Engineer: The target is the RcsF protein from Pseudidiomarina sediminum.

Target sequence: MRLWLAALVALGSLAGCATVPESIPAGELERASQVEFIQPYELSRTDVSFTHLGTVYGASCQSPLASEKASQQVAMIRLKLATLEQQGNRVVFKRCEQNGEGSCSSGWRCEGEAYQMNPLR

Starting minibinder: QGHYRRFSSFEEAVRYLAEQADRAERTGNEGYMLEAARSFLDNYRDLSFEEQSRKAQQALDRLLFELPMDTFYRLREILLEELYYREQLRRQQ

Modelled complex:
Amino acid sequence: MRLWLAALVALGSLAGCATVPESIPAGELERASQVEFIQPYELSRTDVSFTHLGTVYGASCQSPLASEKASQQVAMIRLKLATLEQQGNRVVFKRCEQNGEGSCSSGWRCEGEAYQMNPLR
Amino acid sequence: QGHYRRFSSFEEAVRYLAEQADRAERTGNEGYMLEAARSFLDNYRDLSFEEQSRKAQQALDRLLFELPMDTFYRLREILLEELYYREQLRRQQ
Repeated sequence: MRLWLAALVALGSLAGCATVPESIPAGELERASQVEFIQPYELSRTDVSFTHLGTVYGASCQSPLASEKASQQVAMIRLKLATLEQQGNRVVFKRCEQNGEGSCSSGWRCEGEAYQMNPLR
Repeated sequence: QGHYRRFSSFEEAVRYLAEQADRAERTGNEGYMLEAARSFLDNYRDLSFEEQSRKAQQALDRLLFELPMDTFYRLREILLEELYYREQLRRQQ
């Protein structure tokens, strides 16, 4: 009986390779909601003004000791947070790429162009 | 025009977007994403453009964690293009 249980457990344990993506605290999600992704053609609007604030980056990094895998989704939210830190409220998404910079065992980095959109005055 | 779906909650509308995006991928028919995007925006058609844009972005923030990334990017493109198209039409009065 114990030999059979050990064999079944060994076979079943290989199917349990679940990596949990890095989570974002609810407070960070709320802050990120102040920034909207926009398409480049929206910069042609005549009912608002846009101030270009520069290139921004968001990253997700799994440290060697962490069980949470780096996630492209988290990097995209952090791209919005980086925009907010530049006093922006709009970001034009450019790309996300996997990277292994520094001590990250897995990593994602997203790039965008930050803007402040204001009503005309 | 036709039959526009009405949603009883924002959560129901977001779920419909997710379901139709999955259906579009399973069938290879992007028409399900476009129909879903139109139904979503119709539910908020009485709001200002800024408020509709905010609703769309809130939905996309939720869906970012519920859809495969390439499905998410395609749905986002379709939803935001429809939103902008509607605003352009509104301004051509």

Analyst: All structures and binding outcomes here are computed rather than measured.

Engineer: The first candidate puts Arg54Lys and Met69Leu into the binder. Arg54 grazes target Glu36, and Met69 packs against target Gln72 and Gln73. What happens to predicted binding?

Analyst: It likely stays put, so the starting design remains the current lead. Both new residues keep the old contacts, probably because charge and hydrophobic character are preserved.

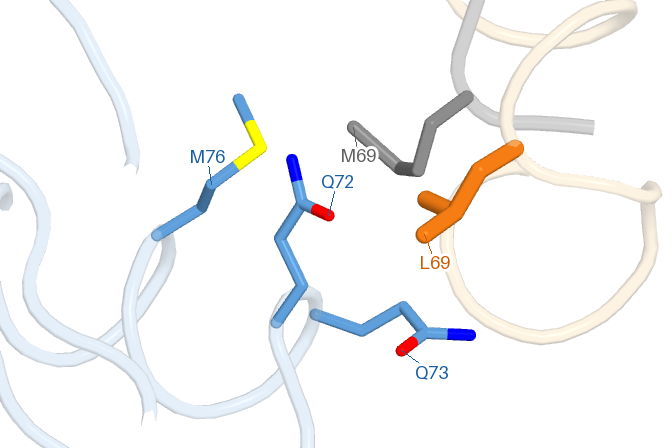
Met69Leu near target Gln72, Gln73 and Met76, with the old side chain gray, the new one orange and target residues blue. Each close-up shows one of several predicted models, with close polar atoms joined by dashes; the discussion ignores those that don't recur across predictions.

Engineer: Glu50 forms salt bridges with target Arg45 and Arg90 but sits near the like-charged Glu36. Arg76 rests on target Phe37. Does Glu50Asp with Arg76Ala enhance predicted binding?

Analyst: Yes, and this becomes the current lead. Asp50 only brushes target Arg45, and Ala76 makes no lasting contact. Less repulsion from target Glu36 may help, but neither substitution can be credited alone.

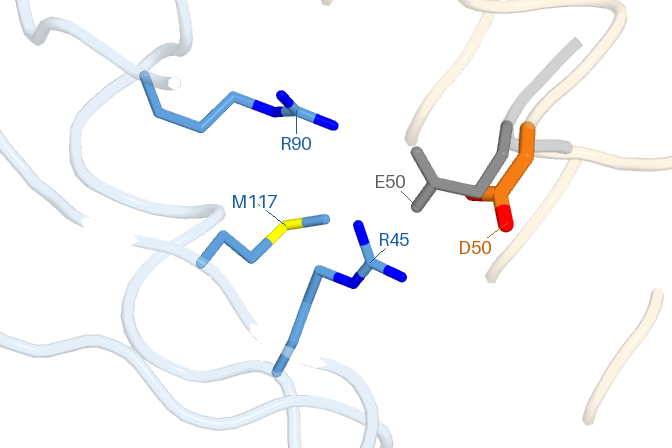
Glu50Asp with target Arg45, Arg90 and Met117.

Engineer: Tyr84, on binder helix 4, lies against target Tyr41, Glu42 and Arg45. Is Tyr84Trp predicted to be beneficial, detrimental or neutral?

Analyst: Strongly beneficial, making it the current lead. Trp84 has the same partners, and its broader ring probably covers them better. The pose also shifts: binder Asp50 approaches target Asp47, while binder Arg91 stops packing against it.

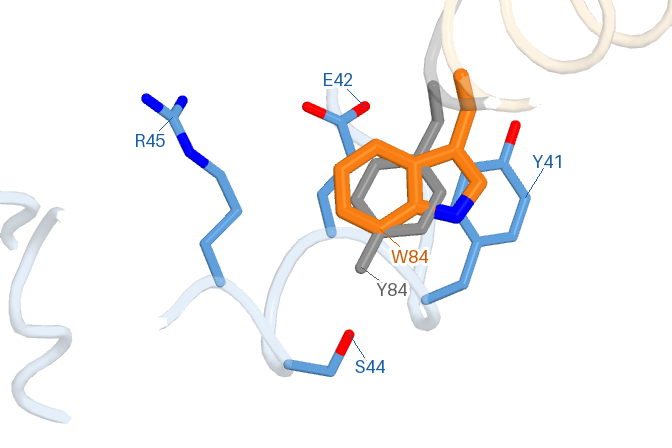
Tyr84Trp with target Tyr41, Glu42, Ser44 and Arg45.

Engineer: Leu64, on binder helix 3, packs against target Gln73 and Ile77. What does Leu64Val do?

Analyst: Binding likely falls sharply. Val64 keeps target Gln73 but loses Ile77, suggesting it is too short. Binder Ser53 and Gln57 gain contacts without making up the loss.

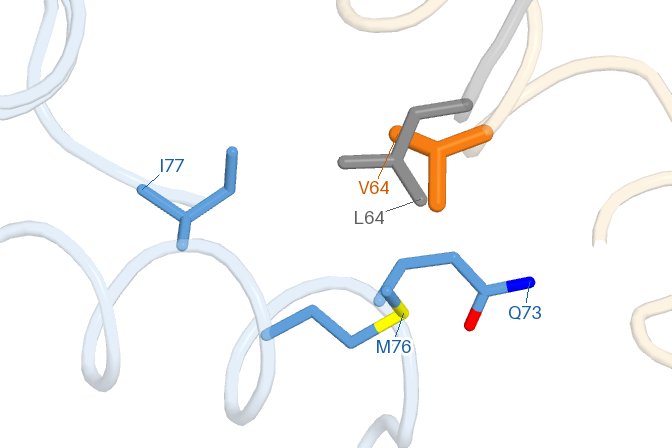
Leu64Val with target Gln73, Met76 and Ile77.

Engineer: Its neighbor Phe65 touches target Leu29, Gln73 and Ile77. Does Leu64Phe with Phe65Asn enhance binding?

Analyst: No, predicted binding is far weaker, with no reliable pose. Phe64 might crowd the patch, or polar Asn65 might remove needed hydrophobic surface.

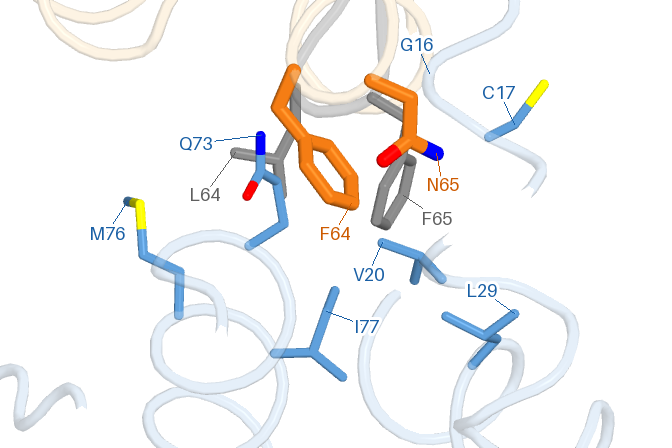
Leu64Phe and Phe65Asn overlaid on the earlier pose, near target Leu29, Gln73, Met76 and Ile77.

Engineer: Ser53 barely reaches target Glu36. Which label fits Ser53Tyr?

Analyst: Severely detrimental in the prediction, and the binder's placement becomes uncertain. There may be no room for a ring here.

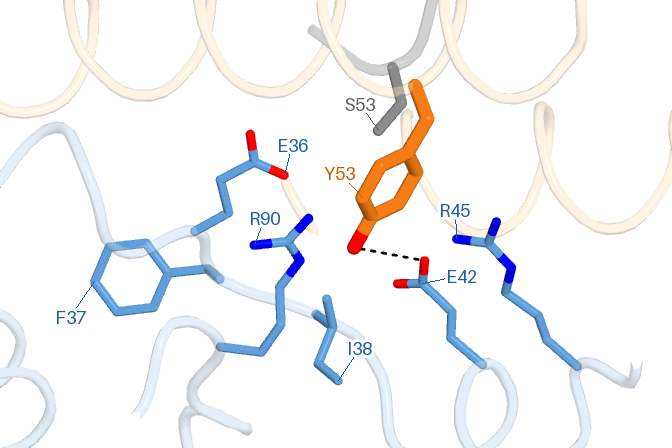
Ser53Tyr with target Glu36, Phe37, Ile38, Glu42, Arg45 and Arg90.

Engineer: Binder Leu80 rests on target Gln39. What happens with Leu80Val?

Analyst: Binding likely drops steeply, and no dependable pose emerges. Valine's shorter reach and poorer fit in helices could both contribute.

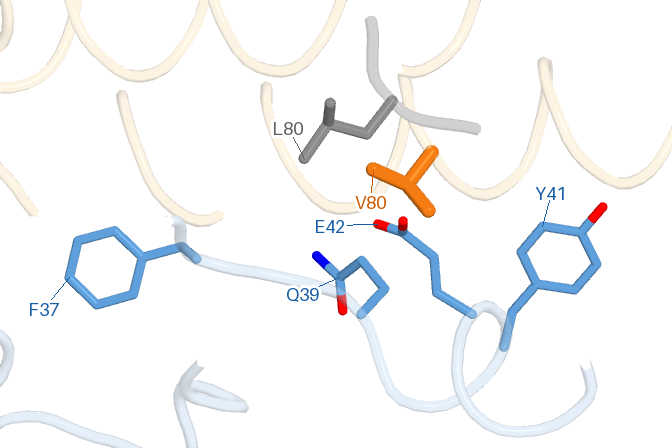
Leu80Val with target Phe37, Gln39, Tyr41 and Glu42.

Engineer: Trp84 covers target Tyr41, Glu42 and Arg45. Does Trp84Leu improve binding?

Analyst: No, it greatly reduces predicted binding and leaves the pose unresolved. Hydrophobicity alone seems insufficient, perhaps because target Tyr41 and Arg45 pair well with a flat aromatic face.

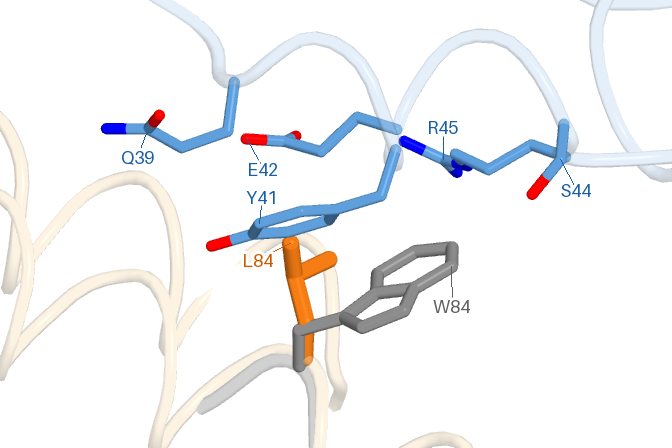
Trp84Leu overlaid on the earlier pose, near target Tyr41, Glu42 and Arg45.

Engineer: How would you label Leu64Asn, at the leucine touching target Gln73 and Ile77?

Analyst: Highly detrimental, as modelled, with no trustworthy placement. A polar amide is probably a poor partner for target Ile77.

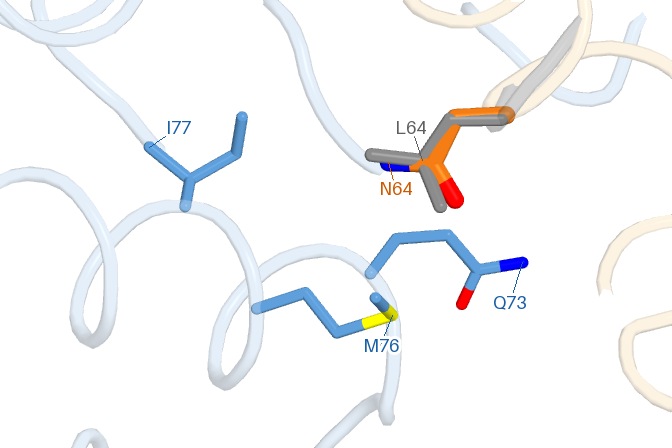
Leu64Asn overlaid on the earlier pose, near target Gln73, Met76 and Ile77.

Engineer: Gln57 packs against target Glu36 and hydrogen-bonds to the backbone of Phe37. What happens with Gln57Asn?

Analyst: Binding likely goes up, and this becomes the current lead. Asn57 keeps both interactions. Binder Ser53 gains a hydrogen bond to target Glu36, binder Leu64 reaches target Met76, and binder Asp50 moves away from target Asp47. The shorter amide may let the helix sit more snugly.

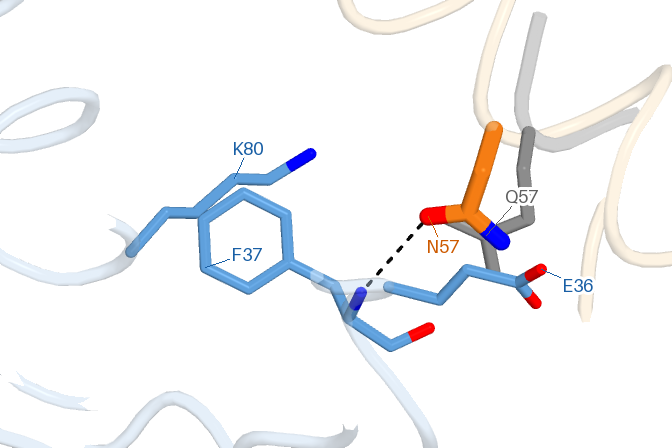
Gln57Asn with target Glu36, Phe37 and Lys80.

Engineer: Phe49 lies on target Arg45. Arg91 is near that same positive residue and forms a salt bridge with target Asp47. Does Phe49Met with Arg91Glu enhance binding?

Analyst: No, predicted binding declines. Met49 has no stable contact, Glu91 puts a negative charge beside target Asp47, and binder Phe65, Tyr73 and Leu80 lose some packing. Either substitution could be responsible.

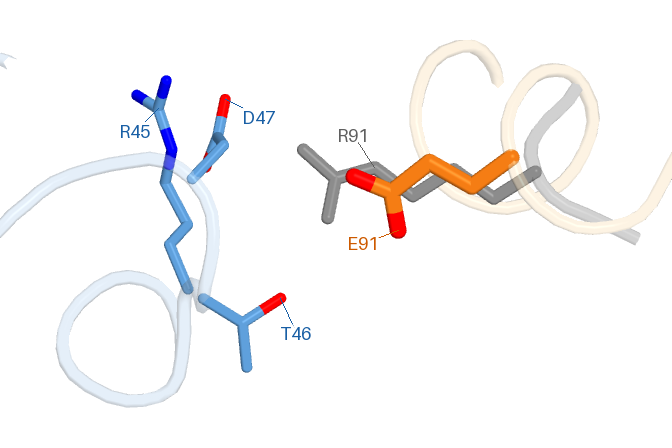
Arg91Glu with target Arg45, Thr46 and Asp47.

Engineer: Glu81 leans on target Tyr41. Choose a label for Glu81Ser.

Analyst: Neutral in the prediction, so the current lead stands. Ser81 hydrogen-bonds to target Tyr41, perhaps offsetting the lost packing.

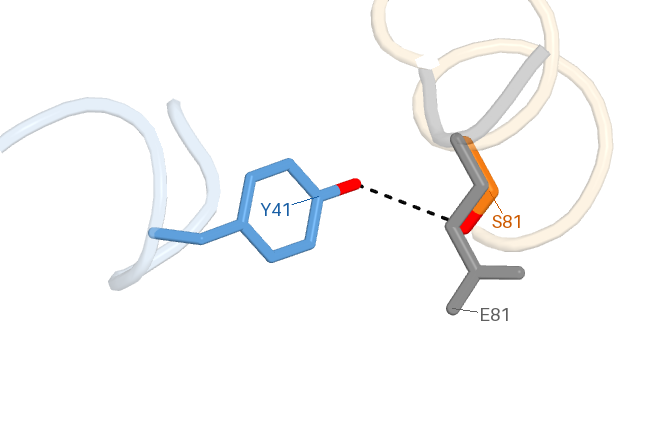
Glu81Ser with target Tyr41.

Engineer: Asp50 now forms a salt bridge with target Arg45, which Trp84 covers along with Tyr41 and Glu42. What happens with Asp50Ile plus Trp84Val?

Analyst: Binding likely plummets, and the pose is uncertain. Losing the ring may be enough, as with Trp84Leu, so the cost of losing the charge is unknown.

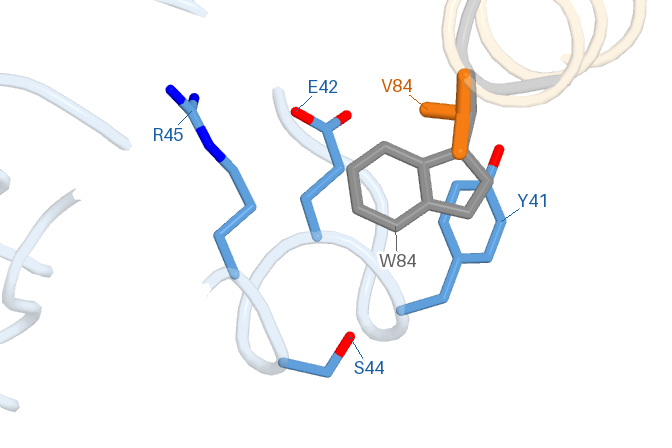
Trp84Val overlaid on the earlier pose, near target Tyr41, Glu42, Ser44 and Arg45.

Engineer: Asn57 contacts target Glu36 and the Phe37 backbone. Does Asn57Asp strengthen binding?

Analyst: No, expected binding is much weaker, without a credible pose. Aspartate is similar in size, but it lacks the amide's hydrogen-bond donor and probably repels target Glu36.

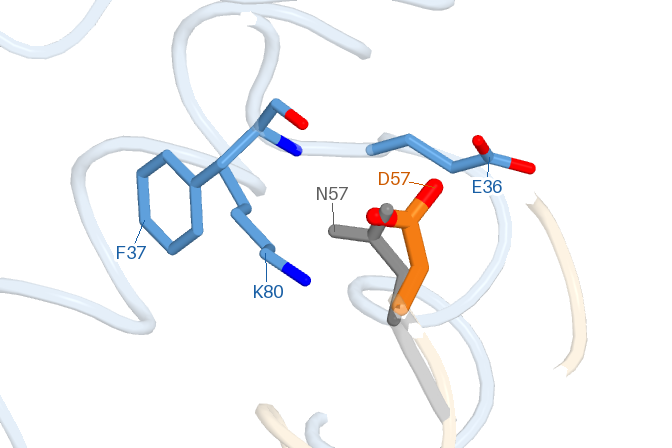
Asn57Asp overlaid on the earlier pose, near target Glu36, Phe37 and Lys80.

Engineer: Which label suits Glu81Trp, at the glutamate resting on target Tyr41?

Analyst: Predicted neutral, so it is not kept. Trp81 packs against target Tyr41 and adds a hydrogen bond involving the backbone, while binder Tyr73 loses packing on target Gln72. Position 81 seems tolerant of very different sizes.

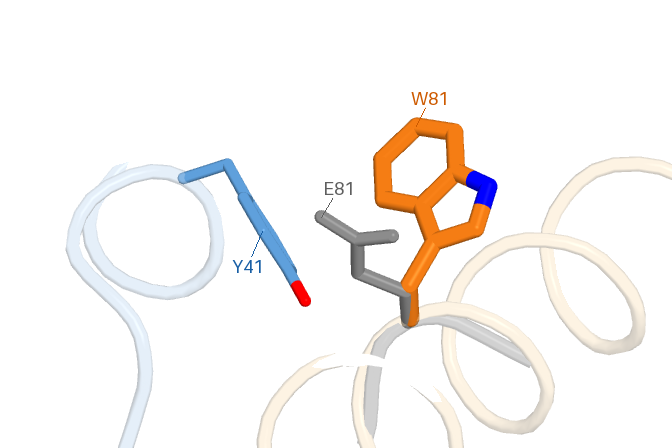
Glu81Trp with target Tyr41.

Engineer: Leu67, in a binder loop, skims target Gln73. Arg91 pairs with target Asp47, near Arg45. What happens with Leu67Tyr plus Arg91Pro?

Analyst: Binding likely goes down. Tyr67 gains a backbone hydrogen bond with target Gln73, but Pro91 loses the salt bridge and may disturb its helix. Binder Ser53, Leu64 and Phe65 lose contacts while Asp61 and Leu63 gain them, so the cause is unclear.

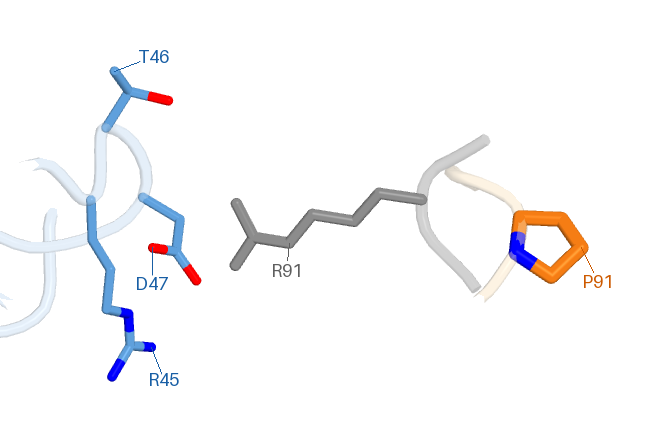
Arg91Pro with target Arg45, Thr46 and Asp47.

Engineer: Does Leu80Tyr, replacing the leucine against target Gln39, enhance binding?

Analyst: No, predicted binding is about the same, and the current lead stays. Tyr80 keeps target Gln39 and adds backbone hydrogen bonds with Phe37 and Tyr41. Lost packing at binder Tyr73 and Glu81 may cancel those gains.

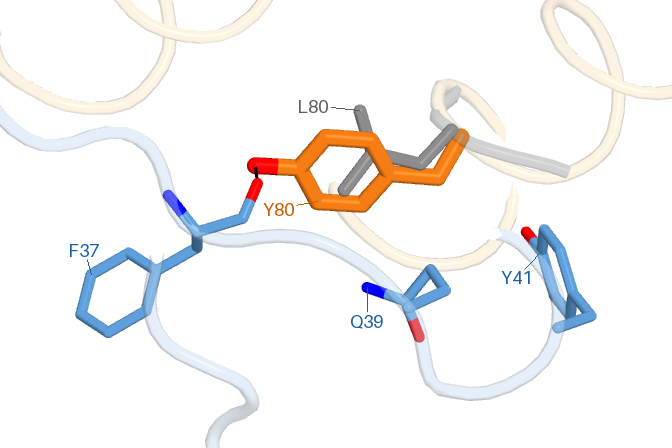
Leu80Tyr with target Phe37, Gln39 and Tyr41.

Engineer: Asp50 pairs with target Arg45, and Trp84 spans target Tyr41, Glu42 and Arg45. How would you label Asp50Glu with Trp84Tyr, restoring both starting residues?

Analyst: Detrimental, by prediction. Glu50 bridges target Arg45 and Arg90 but nears Asp47. Tyr84 keeps the same partners, while binder Leu80 loses target Gln39. The smaller ring plausibly contributes, given the earlier gain from Tyr84Trp alone.

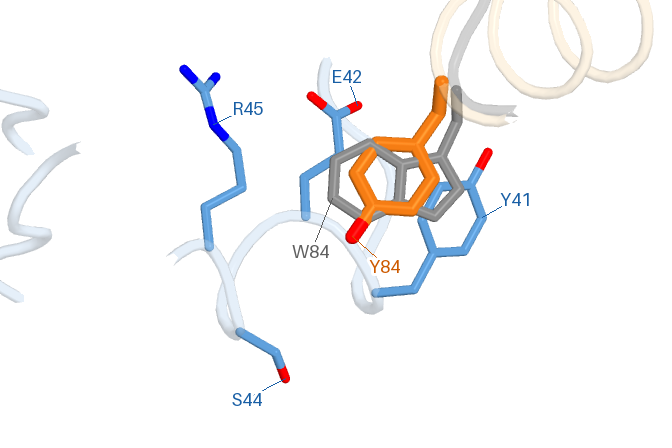
Trp84Tyr with target Tyr41, Glu42, Ser44 and Arg45.

Engineer: What happens with Asn57Glu, at the amide contacting target Glu36 and the Phe37 backbone?

Analyst: Binding likely falls a long way, with no well-defined pose. Glutamine is workable at this length and both acids fare badly, which points to negative charge or the lost donor.

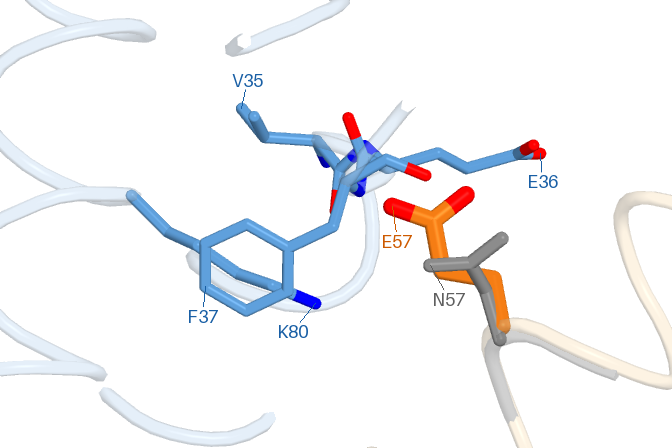
Asn57Glu overlaid on the earlier pose, near target Glu36, Phe37 and Lys80.

Engineer: Which design is best overall?

Analyst: The one carrying Glu50Asp, Gln57Asn, Arg76Ala and Tyr84Trp. It is predicted to bind far better than the start, with a confidently modelled interface.

Final sequence: QGHYRRFSSFEEAVRYLAEQADRAERTGNEGYMLEAARSFLDNYRDLSFDEQSRKANQALDRLLFELPMDTFYRLAEILLEELWYREQLRRQQ

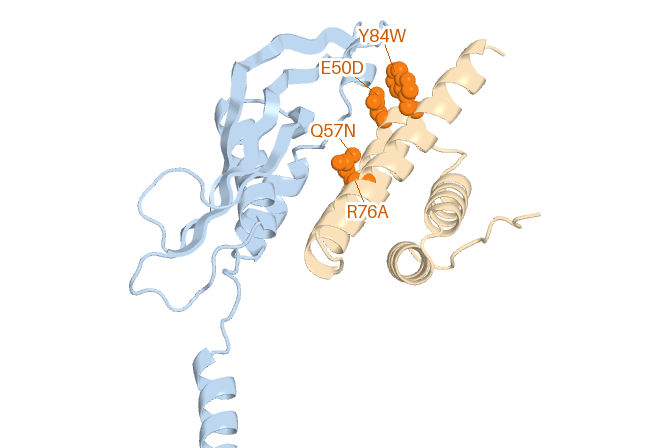
The final complex, with the target pale blue, the binder pale orange and side chains that differ from the start as orange spheres.

Engineer: What does this target want from a binder?

Analyst: The predictions favor a broad aromatic at binder position 84, tryptophan being the best tried, over target Tyr41, Glu42 and Arg45. They favor a neutral amide at 57, preferably asparagine, beside target Glu36 and Phe37, and leucine at 64 against target Gln73, Met76 and Ile77. Position 53 appears to need a small residue, and 80 the reach of leucine or tyrosine toward target Gln39.

Binder Phe49, Asp50, Phe65 and Arg91 look worth keeping, though they are only changed in pairs. Binder Asp61 pairs with target Lys80, and binder Tyr73 contacts target Gln72, Met76 and Phe93, but neither is varied. Position 81 is permissive, and 54 and 69 accept conservative swaps.

The predictions argue against acids at 57, a bulky ring at 53, valine at 64 or 80, asparagine at 64, and aliphatic side chains at 84.